User: The target is UPF0102 protein Spith_1087, from Spirochaetaceae.

Target sequence: MNRRAQGARGEEQAVSYLLAEGYRILERNFTGSAGEVDIIAVRGRTLVFVEVKSWKGFGMSDLEYALSPRKKERIVRTAREFLLRGGFDEERFDIRFDVVFIGRSGEVRHIPAAFDGTEDGTDCSGD

Starting nanobody, numbered sequentially: DVQLQASGGGSVQAGGSLRLSCVASQNSISNYVLGWYRQVPGSQRERVALIVDDLTTYAGSVEGRFTISRDNAKNSIYLQMNNLKPEDSAVYYCRAISRYDYWGQGTQVTVSS

Co-folded model of the target and the binder:
């Protein structure tokens, strides 16, 4: 089975998980000028931008941070574009960036707030 | 699955009003994100309005003029369009989102100056 078929299967599993957890889906594969967001979901007043990652083995702590800084930046910029188009704003909604890992047997690990919406996390790298 | 049937389009003069309806069948729409989109030939579909549970959002170009609503008992979604402008002319599509996207067939709105 190729990577694209596994990716599509993983996205479906992530959607099923989010729906079961009480989220509503606003968009799938939203494409903006800066990139793409896999799933945009909402629960109550929390608007969540979700990156779905498939994983062949299930070791979670190192993998929850496997996104490159450039990928995070593109997700944040694309999310900002979505917010401007639809009248969603930070005064009405809490904005969150999540990762959902899908194992090869369908295991789901949801990492809420996997990264900060300030394009690179902290400004100073904190040293 | 849900099937969506849109209606209520037509021709009006600028400043006029229209009310679009979208009736769902085969499943209840109560747990779906519901919306109206529009498209002119050669362009991407533009999000016009969404309902998420009891929250509504609007594109800036229609806010204050358009109102999205639903009636779960009638399994229906509506778009009240007031003070119509020629740039509102488009095919309007209703959408229901859950695991999958479901789209109505569209209804043409034409606003003449």
């Amino acid at each position: 089975m190729n990577r694209r078929a596994q990716g599509a299967r993983g996205e479906e599993q992530a959607v099923s998980y989010l729906l079961a957890e009480g989220y509503r889906i606003l968009e799938r594969n939203f494409t903006g000028s800066a990139g793409e967001v896999d799933i945009i979901a909402v629960r109550g007043r929390t608007l969540v931008f979700v990156e779905v990652k498939s994983w062949k083995g299930f070791g979670m702590s190192d993998l929850e941070y496997a996104l490159s800084p450039r990928k995070k930046e593109r997700i944040v910029r694309t999310a900002r574009e979505f917010l401007l188009r639809g009248g969603f704003d930070e005064e009405r909604f809490d904005i969150r960036f999540d990762v959902v890992f899908i194992g090869r047997s369908g295991e789901v690990r949801h990492i809420p707030a996997a990264f900060d919406g300030t394009e690179d996390g902290t400004d100073c790298s904190g040293d | 699955d849900v099937q969506l049937q849109a209606s209520g389009g037509g021709s009006v003069q600028a400043g006029g009003s229209l009310r679009l309806s979208c009736v769902a069948s085969q499943n209840s729409i109560s747990n779906y994100v519901l919306g109206w989109y529009r498209q002119v030939p050669g362009s991407q579909r533009e999000r016009v309005a969404l309902i998420v549970d009891d929250l509504t959002t609007y594109a800036g170009s229609v806010e204050g003029r358009f109102t999205i609503s639903r009636d779960n008992a009638k399994n229906s979604i509506y778009l009240q369009m007031n003070n119509l402008k020629p740039e509102d002319s488009a095919v309007y599509y209703c959408r229901a989102i859950s695991r999958y996207d479901y789209w109505g067939q569209g209804t043409q709105v034409t606003v003449s100056s």

Reply: All structures and changes in binding here are computed predictions, not measurements.

User: Is binding impaired by N31R with A59F?

Reply: Yes, it is predicted to be severely impaired. The binder's Asn31 in CDR1 only grazes target Arg24, and its Ala59 in CDR2 grazes target Arg85. The mutant has no reliable docking arrangement. Charge repulsion at 31 or crowding at 59 could be responsible.

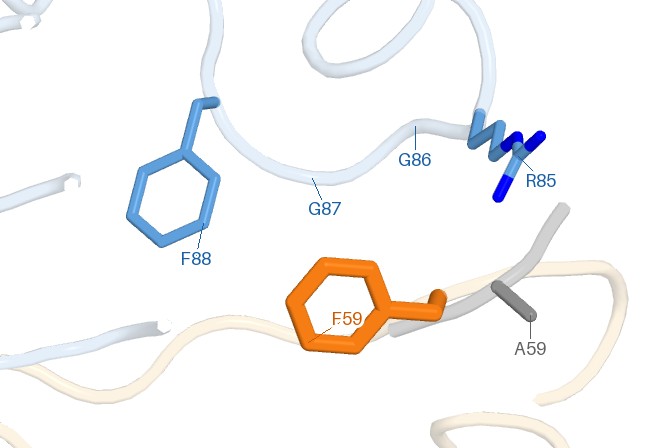
A59F near target Arg85, Gly86, Gly87 and Phe88, with the old side chain gray, the new one orange and target residues blue. Each close-up shows one of several predicted models, with close polar atoms joined by dashes; the discussion ignores those that don't recur across predictions.

User: Does V33L with I97Y compromise recognition of the target?

Reply: Yes, predicted recognition is badly compromised. The binder's Val33 rests against target Arg24 and Leu26, and its Ile97 in CDR3 against Ile25. With both enlarged, no convincing complex emerges, perhaps because this target strand leaves little room.

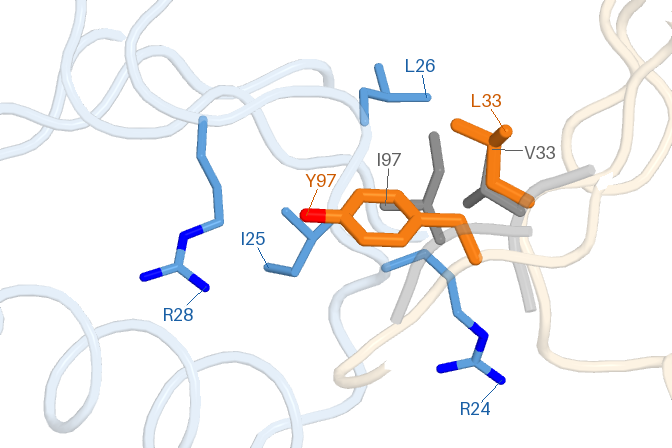
V33L and I97Y beside target Arg24, Ile25, Leu26 and Arg28.

User: Assume V52H and R99F are introduced. Is binding predicted to drop?

Reply: Yes, it is predicted to drop steeply. The binder's Val52 lies against target Arg24, while its Arg99 hydrogen-bonds to Ser16 and makes a backbone hydrogen bond with Arg28. The mutant cannot be placed with confidence, and either new ring might be the obstacle.

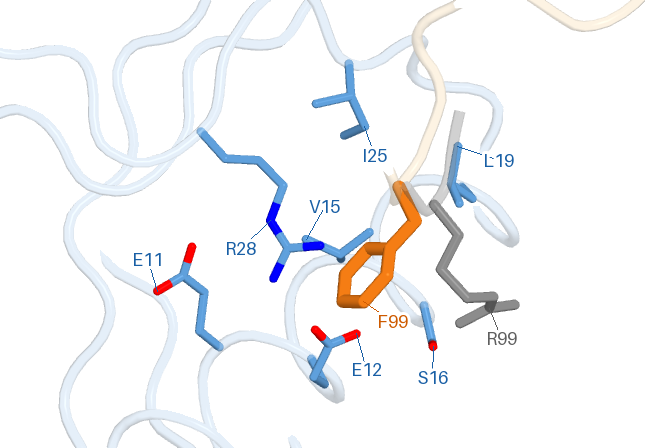
R99F overlaid on the baseline's pose, near target Glu12, Val15, Ser16 and Leu19.

User: Can the mutant with R95S and I97T out-bind the baseline?

Reply: No, it is predicted to fall far short. In CDR3, Ser95 loses arginine's salt bridge to target Glu27, and Thr97 only skims target Ile25, where isoleucine packs. Binder Arg47 picks up a salt bridge to Glu27, apparently too little to compensate.

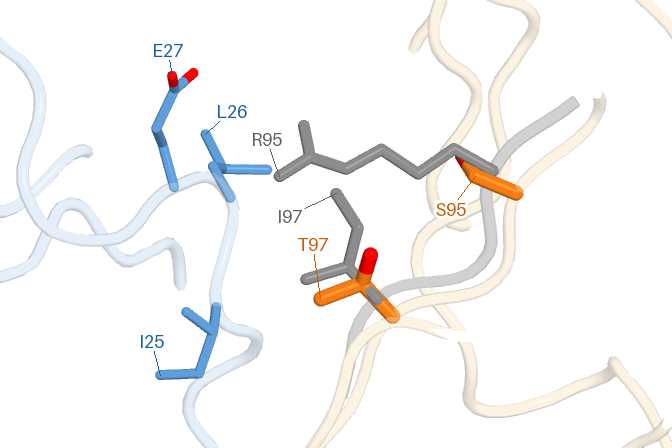
I97T and R95S beside target Ile25, Leu26 and Glu27.

User: Would I regret ordering T57W with S98E, binding-wise?

Reply: Not really; predicted binding is about unchanged. Binder Thr57 touches target Phe88, while tryptophan also reaches Leu26, Val42, Leu47 and Phe93. Binder Leu55 loses its hold on Phe93, and position 98 stays marginal. The extra contacts bring no net benefit, so the starting design remains the baseline.

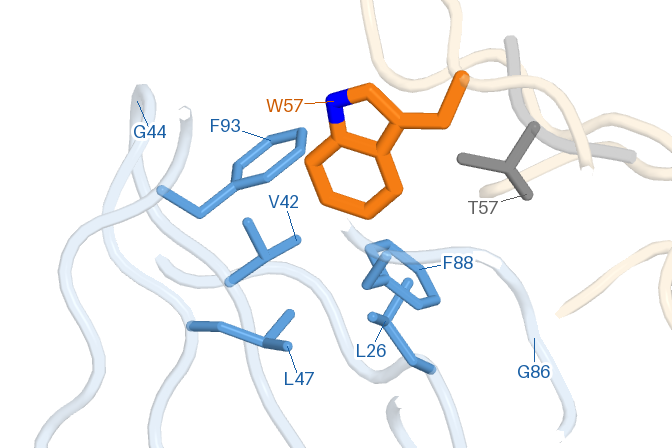
T57W among target Leu26, Val42, Leu47, Phe88 and Phe93.

User: In what direction, if any, would R99H move binding?

Reply: Neither way; it is predicted to stay put. Histidine keeps the binder's bonds to target Ser16 and Arg28, adds a hydrogen bond to Glu12, and meets Val15 and Leu19. The contacts don't explain why this gains nothing.

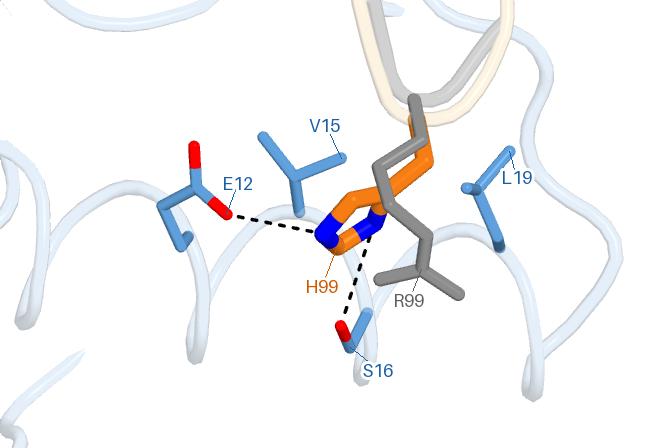
R99H beside target Glu12, Val15, Ser16 and Leu19.

User: Is binding impaired by R99L?

Reply: Not at all; it is predicted to be enhanced. Leucine gives up the hydrogen bond to target Ser16 but nestles against Val15, Ser16 and Leu19, keeping the backbone bond with Arg28. Binder Tyr100 gains a hydrogen bond to Glu12. This partly greasy helix face probably suits leucine better than polar arginine or histidine. R99L joins the baseline.

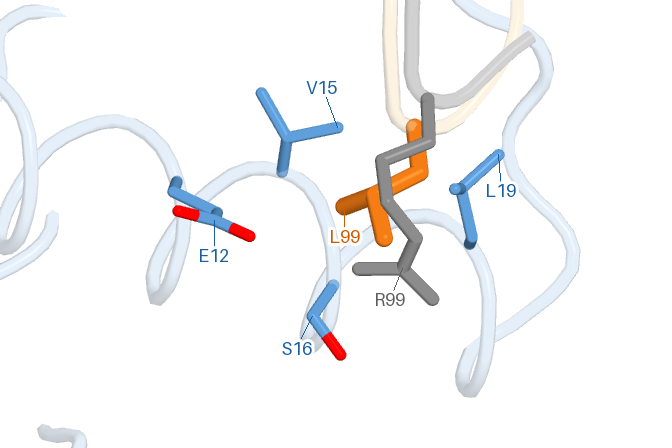
R99L beside target Glu12, Val15, Ser16 and Leu19.

User: Does S98R compromise recognition?

Reply: No, predicted recognition is essentially unaffected. Binder Ser98 brushes target Val15, Leu19 and Ile25, whereas the longer arginine settles against Leu19. That seems to add little, and the baseline keeps serine.

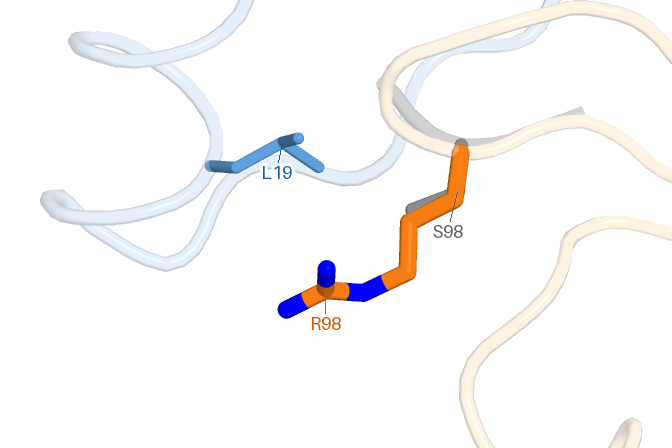
S98R next to target Leu19.

User: Assume S30Y and T57Q go in. Is binding predicted to drop?

Reply: Yes, it is predicted to drop sharply. Binder position 30 makes no lasting contact with either side chain. Gln57 still touches target Phe88 and adds a hydrogen bond to the Gly86 backbone, but binder Arg47 loses its bond to the Phe82 backbone. Glutamine may disturb this region, though Tyr30 cannot be excluded.

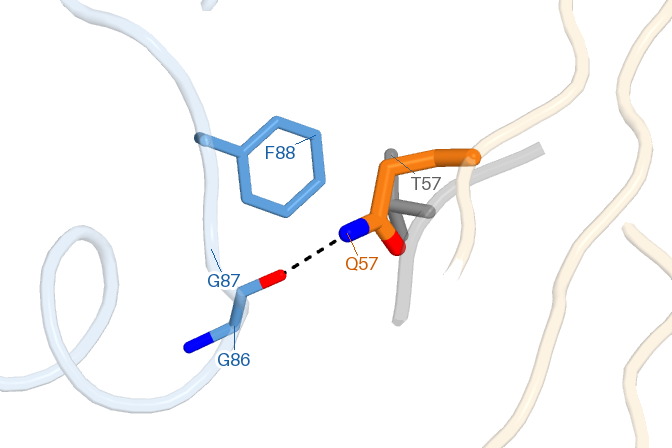
T57Q beside target Gly86, Gly87 and Phe88.

User: Can the D53N mutant out-bind the baseline?

Reply: No, it falls short in the prediction. Binder Asp53 in CDR2 forms a salt bridge with target Arg24. Asparagine, similar in size but neutral, manages only a hydrogen bond, and binder Val52 loses its packing on Arg24. The negative charge appears to matter.

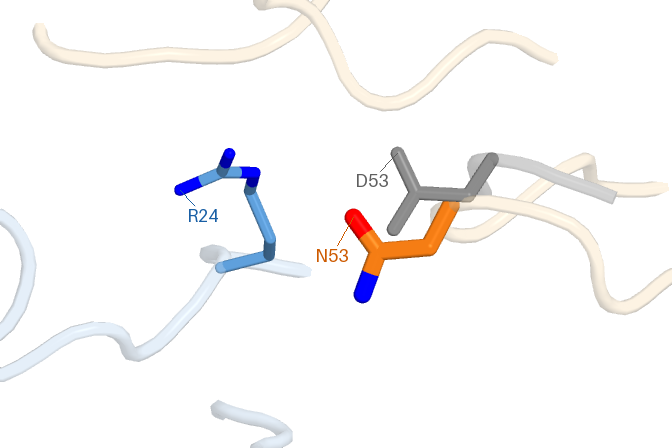
D53N facing target Arg24.

User: Is I97F something I'd regret ordering?

Reply: Probably; predicted binding gets much worse. Binder Ile97 fits against target Ile25 and Leu26, and phenylalanine leaves no credible complex. Both are hydrophobic, so shape is the likely problem, consistent with the earlier Tyr97 mutant.

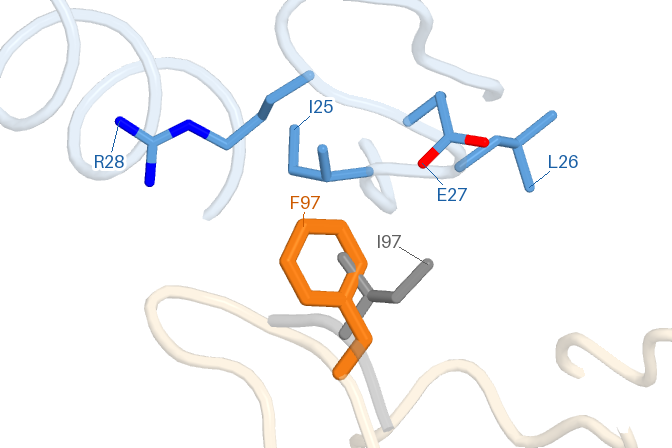
I97F beside target Ile25, Leu26, Glu27 and Arg28.

User: Which way, if any, would T57L with D101V move binding?

Reply: Upward, by the prediction. Binder Leu57 lies against target Phe88 as threonine does, but is greasier. Val101 grazes target Arg28, where aspartate has no stable contact. The binder's CDR3 also gains contacts: Arg95 bonds to the Leu26 backbone, Ile97 meets Glu27, and Leu99 meets Glu12. Neither replacement can be credited alone, and both enter the baseline.

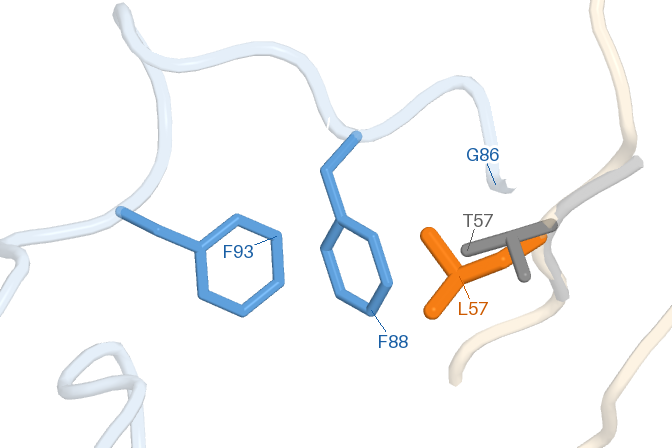
T57L near target Gly86, Phe88 and Phe93.

User: Is binding impaired by V33F?

Reply: Yes, heavily, according to the prediction. Binder Val33 sits against target Leu26, and the phenylalanine mutant finds no dependable pose. As the Leu33 mutant also suggests, there seems to be room only for a small side chain.

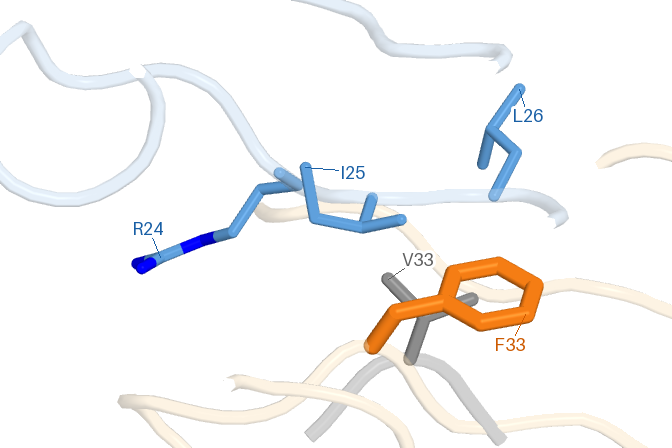
V33F beside target Arg24, Ile25 and Leu26.

User: On this baseline, does S98R compromise recognition?

Reply: No, predicted recognition is much the same. Arginine again turns the binder's glancing contacts into packing against target Leu19, while binder Val52 loses contact with Leu26. The baseline stays as it is.

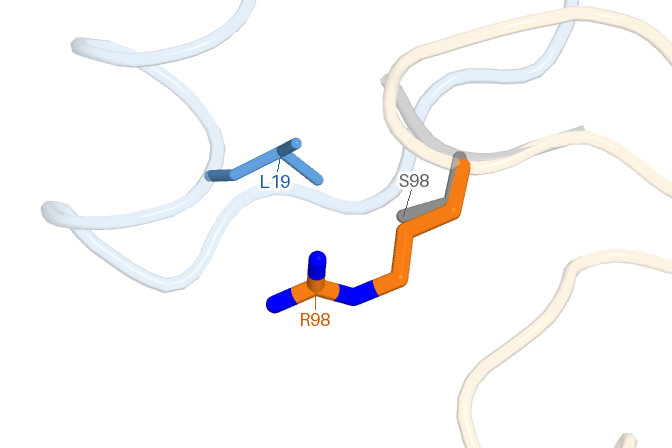
S98R next to target Leu19.

User: Assume L57I and S98R are introduced together. Is binding predicted to drop?

Reply: No, it is predicted to rise. Binder Ile57 touches target Gly87 as well as Phe88, and Arg98 meets Leu19. Binder Tyr58 gains a backbone-to-backbone hydrogen bond with Gly87, and binder Arg47 trades its Glu27 salt bridge for a bond to the Gly86 backbone. Since S98R alone is neutral, isoleucine probably drives the gain, perhaps by seating CDR2 better against this loop. Both replacements are carried forward.

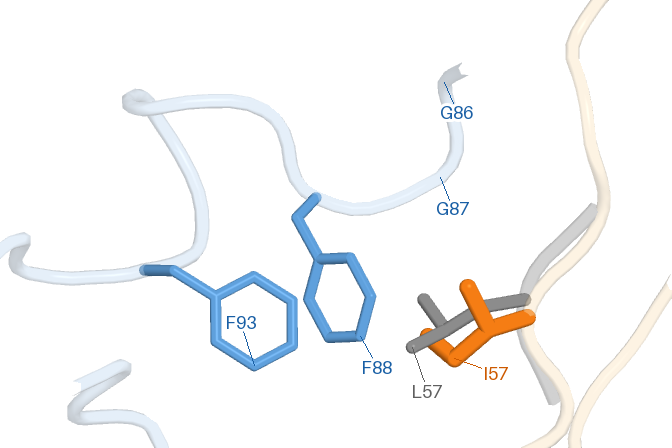
L57I beside target Gly86, Gly87, Phe88 and Phe93.

User: Can the mutant with V52W and R95W out-bind the baseline?

Reply: No, it is predicted to bind far more weakly. Binder Trp52 keeps target Leu26 and trades Arg24 for Val42, Phe88 and Phe93. Trp95 loses arginine's Glu27 salt bridge and its bond to the Leu26 backbone. The nanobody shifts, also breaking its bonds to Gly86 and Gly87. The new hydrophobic contacts apparently cannot replace those anchors.

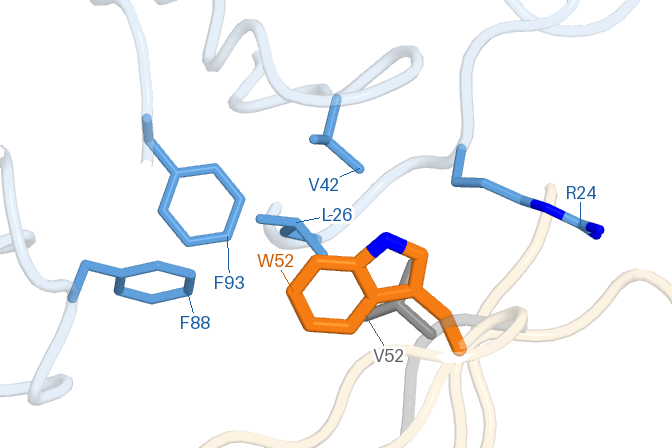
V52W among target Arg24, Leu26, Val42, Phe88 and Phe93.

User: Would I regret ordering R95V with L99D?

Reply: Probably; binding is predicted to be far worse, with no trustworthy pose. Valine cannot supply binder Arg95's salt bridge to target Glu27. Aspartate puts a negative charge where binder Leu99 packs against acidic Glu12 and nonpolar Val15. Either could be enough.

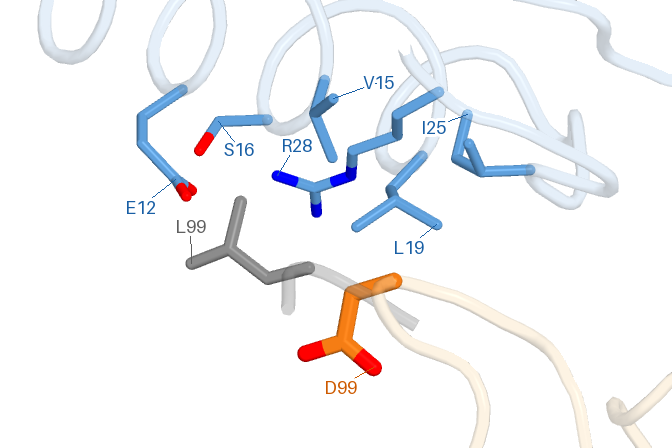
L99D near target Glu12, Val15, Ser16 and Leu19.

User: In what direction, if any, would V52Y move binding?

Reply: Steeply downward, in the prediction. Binder Val52 tucks against target Arg24 and Leu26, and tyrosine yields no well-defined complex. This lone replacement suggests that a ring is too bulky here, in line with the histidine and tryptophan mutants.

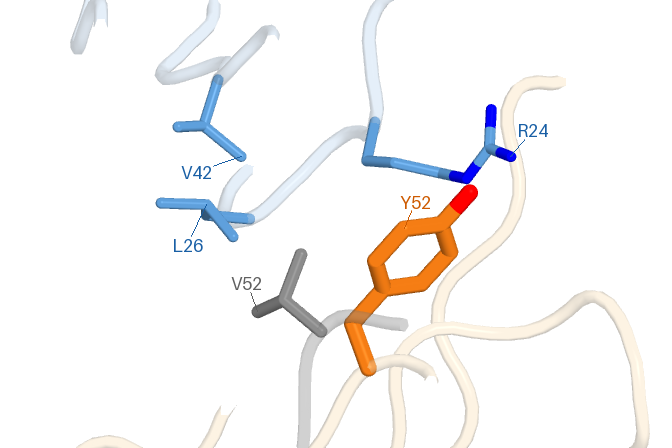
V52Y overlaid on the baseline's pose, near target Arg24, Leu26 and Val42.

User: Is binding impaired by D53E with Y58F?

Reply: No, it is predicted to be preserved. Binder Glu53 keeps the salt bridge to target Arg24, though not aspartate's packing against it. Binder Phe58 keeps the bond to target Gly87, which runs between backbones and needs no tyrosine hydroxyl. The baseline is unchanged.

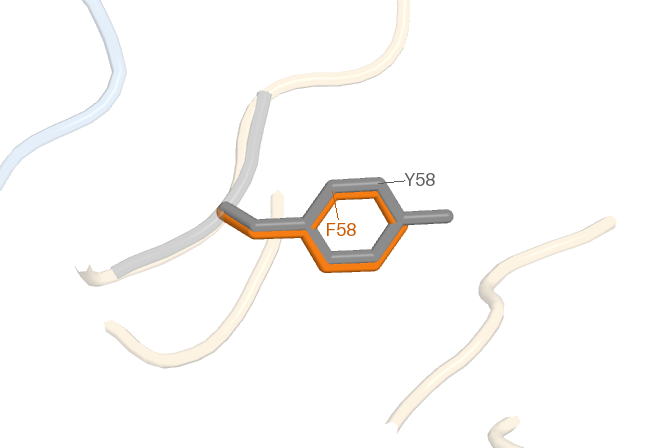
Y58F, with no target residue close enough to be drawn.

User: Which design comes out best overall?

Reply: The one carrying T57I, S98R, R99L and D101V. It is predicted to bind far better than the starting nanobody, with a confidently modelled interface.

Final sequence: DVQLQASGGGSVQAGGSLRLSCVASQNSISNYVLGWYRQVPGSQRERVALIVDDLTIYAGSVEGRFTISRDNAKNSIYLQMNNLKPEDSAVYYCRAIRLYVYWGQGTQVTVSS

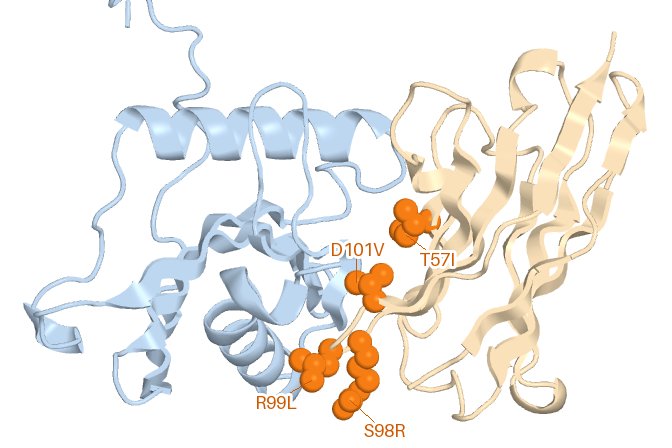
The final complex, with the target pale blue, the binder pale orange and side chains that differ from the start as orange spheres.

User: What does this target want from a binder?

Reply: The predictions favor compact hydrophobic side chains flanked by matched charges. Along the target strand from Arg24 to Glu27, they favor binder Val33, Val52 and Ile97, with an acid at 53 facing Arg24. They also favor Arg95 facing Glu27, although its replacements all come paired with others.

Against the target helix bearing Glu12 and Val15, leucine is preferred at binder position 99, with Tyr100 bonding to Glu12. Position 98 is tolerant, and Val101's own contribution is uncertain. Across target Phe82 to Phe88, the modelled interface uses isoleucine at binder position 57, backbone bonds from Tyr58 and Gly60, and the framework residues Glu46 and Arg47.

The predictions argue against aromatic rings at binder positions 33, 52 and 97, and against removing the charge at 53 or 95. Extra contacts alone do not reliably improve predicted binding.